# Editing a minibinder against complement C1q-like protein 4

Our target is complement C1q-like protein 4 from Ostreidae.

Target sequence: MQTTEELEAPQFFVEFSRDEFSPRPGQALEFDNILHDNMKSYDAMSGMYTFPLSGMYHVTVTMTVKRSTTMKLELMHNGDVVTSIEENYRGTSSKVISAREGDQLWVRKVNLGGSMLCKHTGFSGYLVSDMHTGMEDT

Starting minibinder: MSASEKLVELADLAHELAIQRGRELGADSRFHGPFARISRSPDYVELAAQARFRVGEDRFVRIRIRLRASADRLDVEVSQ

Modelled complex:
């Protein structure tokens, strides 16, 4: 007899494991340490989270930077900037976004210069609702 | 307000509660690593979330948040 288990909502949590890293502007940050990814939707080589299910997601980027400089990151939904974070030490930013299955979520450095990301900078998200805001009745 | 709109509000509130609790516990890291379960019924929506705050090289403080919203009340539970 086969038992079907109810799955938790799609969710992921990834971070840097390197002590310091100087990302190239415009390119996806490659978070190398997958702490959680229940739908196996994050690709550490590309730095891309591919949404496994359409819906509303709460997404978060947490940044730790070397204090000597300021770093600006943008959270990208496909080609669109959904939020940014700019810090000279530590900070976090979050947003709820509407995503379709197959969309990509990724983080990029914006500013030029020698800013350094530190160990444990993180990137996470989870599905809040499988319906888009304002479309629940359709 | 739709159930999805309410769940969005609960997610934002859970984030703020986690940040506040992390500060109260002296957590050094400002990251939020959510692990969420969502329940709904005709009478309520519920979000149960966890946040992890780093307090050492390989140590986390876990904050658990349960929010249940019904037509005329919001039940809030924040625990470690």

Nothing here is measured in the lab: the structures and the effects on binding are all computed predictions.

## The first strand and the N-terminal helix

We begin with F31D/A36H, two edits in the binder's first strand. F31 rests against the target's F13 and T62, while A36 lies on target Y126 and makes a backbone hydrogen bond to Q11. If this pair is introduced, the predicted verdict is impaired binding. No reliable binding arrangement emerges. Putting a charge in place of a packed ring could be responsible, as could crowding at position 36.

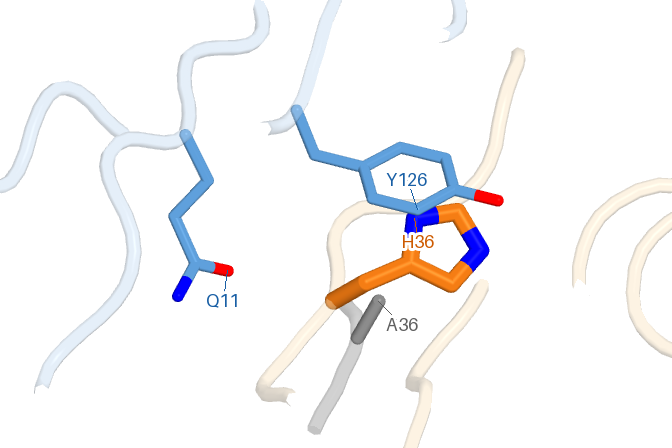
A36H beside target Q11 and Y126, with the old side chain gray, the new one orange and the target's residues blue. Only one of the repeated predictions is pictured each time, with dashes for its possible hydrogen bonds; only those that persist from model to model count as bonds in the text.

Next is V8G/G33R. V8, in the first helix, leans on target V96, and G33 just grazes target F13 and S124. The pair is predicted to weaken binding greatly, and the binder cannot be placed with confidence. Glycine removes a hydrophobic contact and tends to loosen helices, while arginine may not fit at 33.

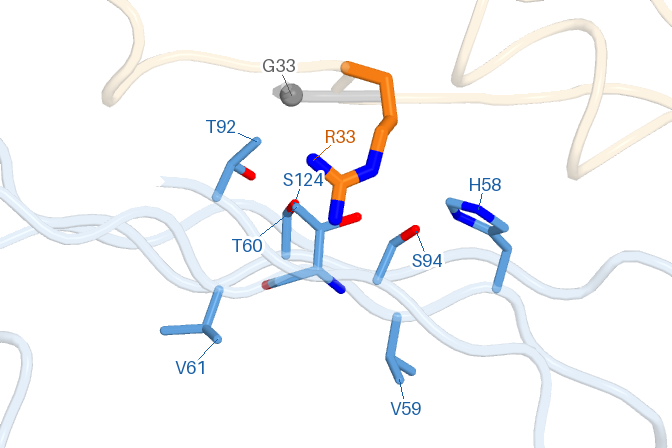
G33R laid onto the parent's pose, with target H58, T60, T92, S94 and S124.

Now take S2T/R30N. S2, near the N-terminus, has no lasting target contact, and R30 hydrogen-bonds through the backbone to target T62 and T92. With these edits, the binder is expected to bind more tightly, and this becomes the parent. T2 packs against and hydrogen-bonds to target E136, while N30 bonds to T64 and lies against R90. Removing a positive charge near the target's R90 may help, though we can't separate the edits.

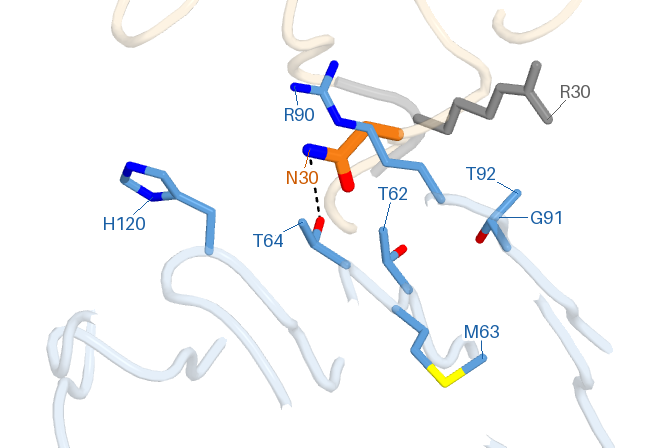
R30N among target T62, T64, R90 and T92.

Then comes S4T/F35L. S4 hydrogen-bonds to target S129 and E136, and F35 sits against target H36. The predicted verdict is a large improvement, so both edits go forward. T4 gives up E136 but keeps the bond to S129 and now packs there too. The binder's L35 reaches target Q11 as well as H36. Threonine adds a methyl while keeping the hydroxyl, and leucine may fit better than a flat ring; either could supply the gain.

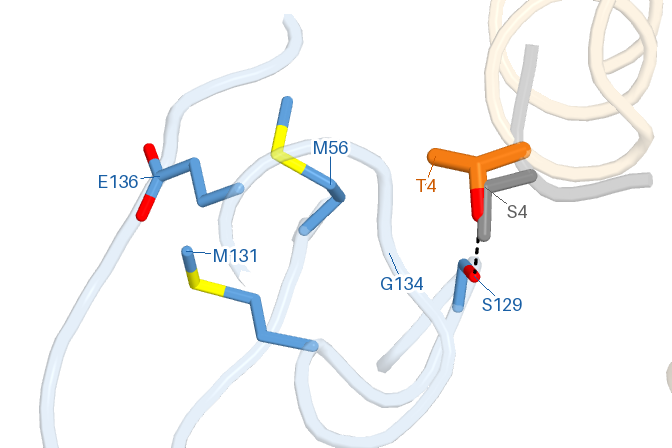
S4T with target M56, S129, M131 and E136.

In A11T/F60W, the helix residue A11 touches target H58, and F60, in the third strand, touches target H120. This is predicted to weaken binding sharply. T11 adds contact with target V96, W60 moves to F13, and the binder shifts, pulling its T4 away from target S129. The extra bulk at one or both sites probably displaces it.

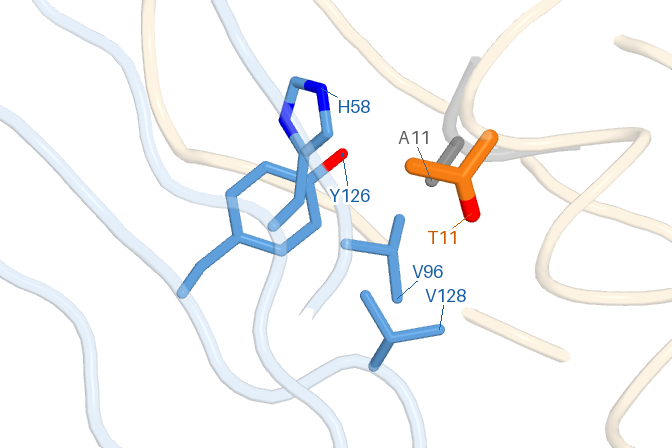
A11T near target H58, V96, Y126 and V128.

Here is A36G alone, removing the methyl from the residue that meets target Y126 and Q11. The binder is expected to bind less tightly. Glycine only brushes those residues, which suggests that alanine supplies useful packing and steadies the strand.

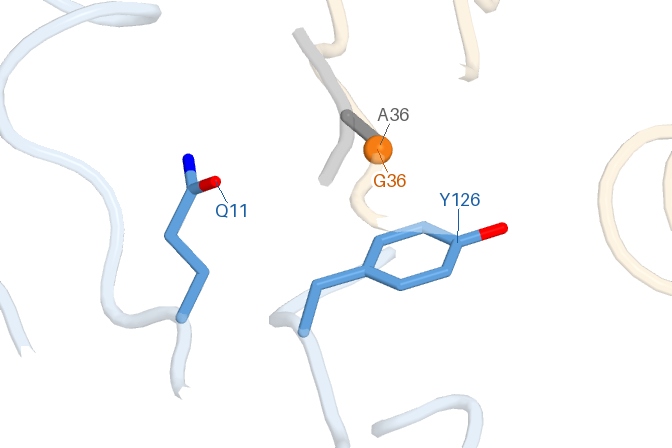
A36G beside target Q11 and Y126.

## The second strand, the helix and a loop

R54V changes a second-strand residue that lies against target H120. If it is introduced, the predicted verdict is essentially no change, and we keep the parent. Valine still touches H120 and adds target R90, so arginine's charge seems dispensable here.

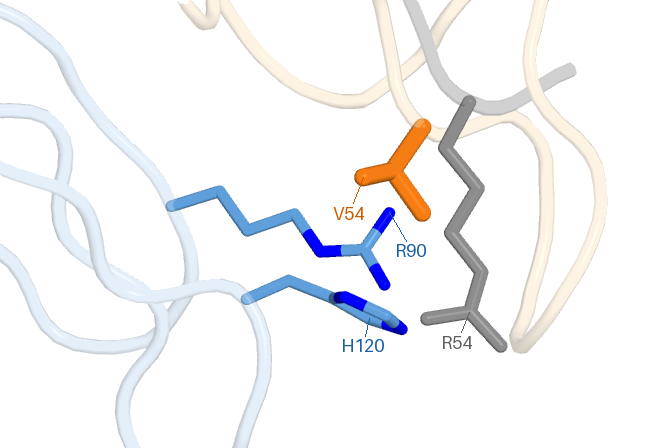
R54V with target R90 and H120.

E5P alters a helix residue with no persistent target contact. The predicted effect is to weaken binding severely, leaving no dependable pose. Lost contacts can't explain that. Proline lacks the backbone NH used in helical hydrogen bonds, so it may distort the helix, though losing glutamate could also matter.

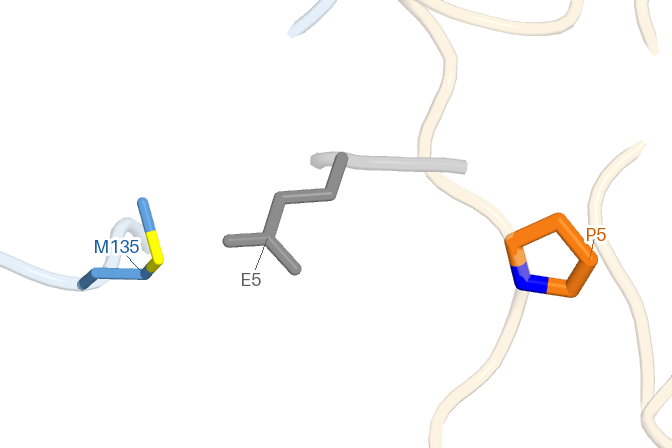
E5P laid onto the parent's pose, near target M135.

R52A, in the second strand, replaces an arginine that forms a salt bridge with target E15. With alanine, the binder is expected to bind less tightly. Position 52 loses touch with the target, and binder F31 and F60 slip off target T92 and H120. The long, charged side chain may help seat this region.

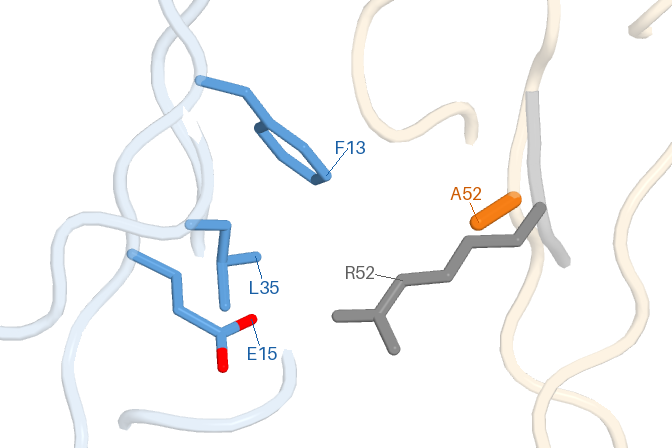
R52A with target F13, E15 and L35.

E5L/D28Q revisits the uncontacted E5 and changes D28, a loop residue salt-bridged to target R90. The predicted verdict is severe impairment, with no trustworthy placement of the binder. Glutamine cannot preserve the salt bridge, but both variants lacking E5 fare badly, so we can't simply blame position 28.

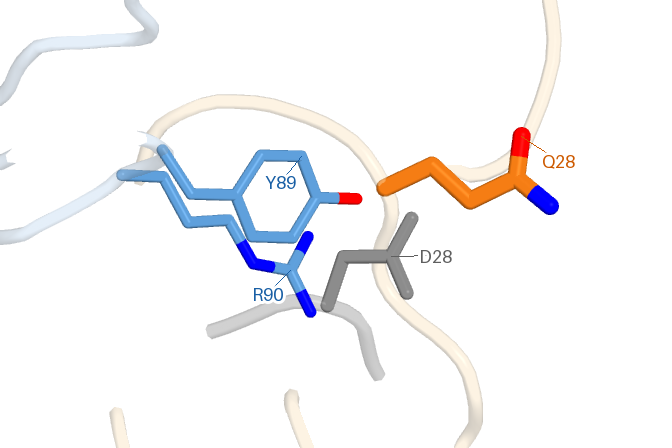
D28Q beside target Y89 and R90.

## Along the first strand and its neighbours

H32L/A36G comes next. H32 packs against target F13 and H120 and hydrogen-bonds to the H120 backbone; A36 still meets target Q11 and Y126. The pair is predicted to weaken binding. L32 retains only F13, while G36 keeps the Q11 bond but loses Y126. Leucine can't make histidine's side-chain bond, yet A36G is unfavorable by itself, so the cost of H32L is uncertain.

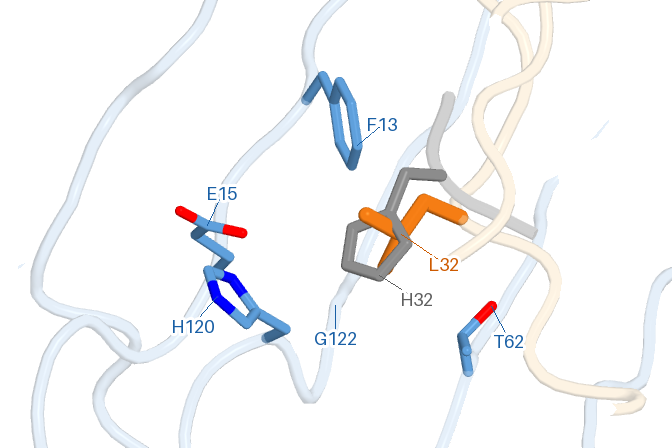
H32L with target F13, E15 and H120.

P34A replaces a proline resting on target Y126. With this edit, the binder is expected to bind more tightly, and we have a new parent. A34 makes a backbone hydrogen bond to target S124, and the neighbouring binder L35 gains target F12 and F13. Alanine has the backbone NH that proline lacks, which probably lets the strand pair better with the target's, even though binder D28 loses its salt bridge.

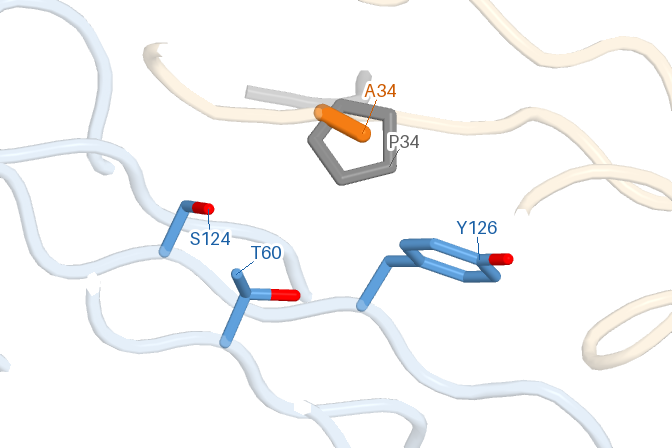
P34A with target T60, S124 and Y126.

A34L/A36L enlarges the alanines that bond through the backbone to target S124 and Q11. The predicted verdict is heavy impairment, and no convincing complex forms. Where backbones come this close, there is probably too little room for leucine at one or both positions.

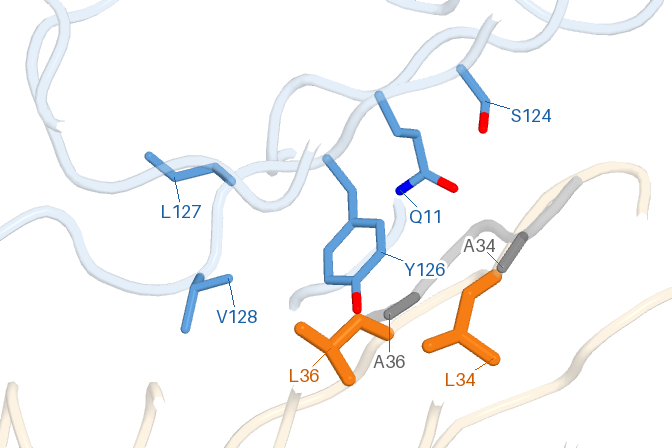
A34L/A36L with target Q11, S124, Y126 and V128.

In T4Q/G33N, T4 starts out bonded to target S129 and touching T133, with G33 skimming target F13 and S124. These edits are predicted to weaken binding greatly. Q4 reaches target M56 and M131 but loses the S129 hydrogen bond. N33 makes only glancing contacts, and the bond from binder A34 to target S124 disappears. A side chain at 33 may push the strands apart, though T4Q could share the cost.

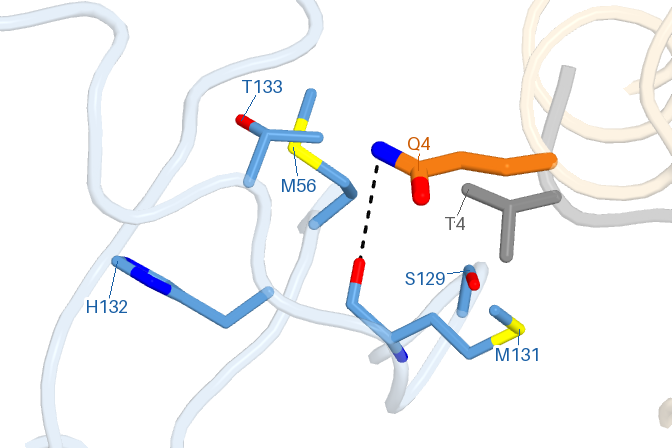
T4Q among target M56, S129, M131 and T133.

Consider L35A/D58N. The binder's L35 nestles among target Q11, F12, F13 and H36. D58, in a loop, forms a salt bridge with target K119 and a hydrogen bond with H120. With this pair, the binder is expected to bind much less tightly. A35 hardly reaches the target, and N58 holds no stable contact. Lost packing and lost charge are both plausible causes.

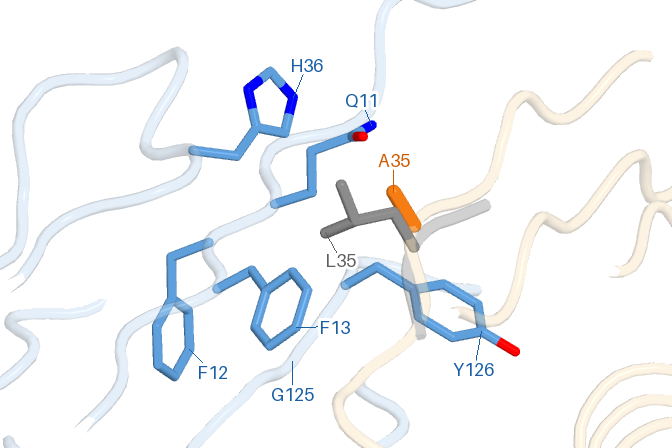
L35A with target Q11, F12, F13 and H36.

R37F/R40N changes two first-strand arginines: R37 has no regular target contact, while R40 hydrogen-bonds to target S129. The predicted verdict is a large impairment. F37 finds target E8, but N40 loses contact. Asparagine may be too short, and an aromatic ring is an unpromising partner for glutamate, but neither edit is tested alone.

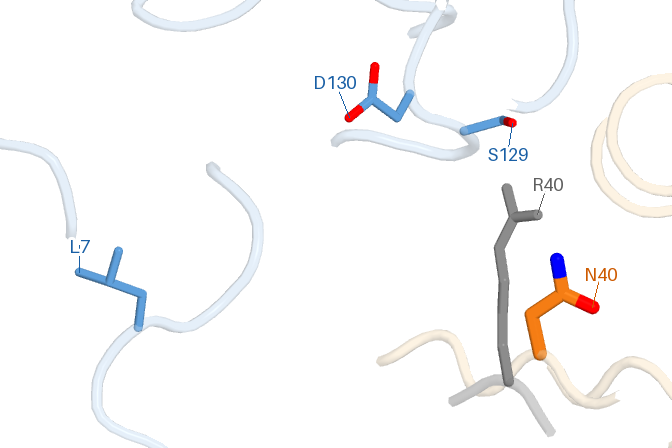
R40N near target L7, S129 and D130.

## What the target asks of a binder

The best design carries S2T/S4T/R30N/P34A/F35L. Its modelled interface is confident, and it is predicted to bind far better than the starting design.

Final sequence: MTATEKLVELADLAHELAIQRGRELGADSNFHGALARISRSPDYVELAAQARFRVGEDRFVRIRIRLRASADRLDVEVSQ

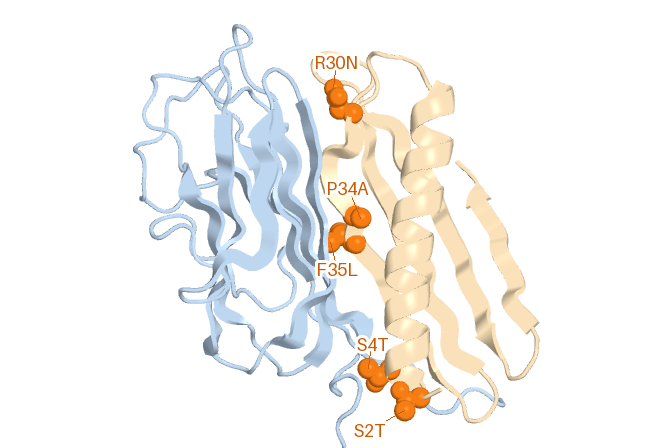
The final complex, with the target pale blue, the binder pale orange and the side chains that differ from the start as orange spheres.

Above all, the predictions favor a binder strand lying close against the target's sheet, with backbone bonds to target S124 and Q11. That suggests glycine at binder position 33 and alanine at 34 and 36, with leucine at 35 packing among target Q11, F12, F13 and H36. Further along, the favored design puts F31 on target T60 and T92, H32 between F13 and H120, and a neutral N30 beside R90.

On the binder's helix, the predictions favor modest side chains: T4 bonding to target S129, V8 against M56 and V96, and A11 against H58, Y126 and V128. Around the edges, they support keeping binder R52, and more tentatively R40 for target S129 and D58 for target K119. Position 54 accepts valine as well as arginine.

They argue against proline at 5 or 34, glycine at 36, and added bulk at 11, 33, 34, 36 or 60. The warnings about bulk come from paired edits, so we should hold them more loosely.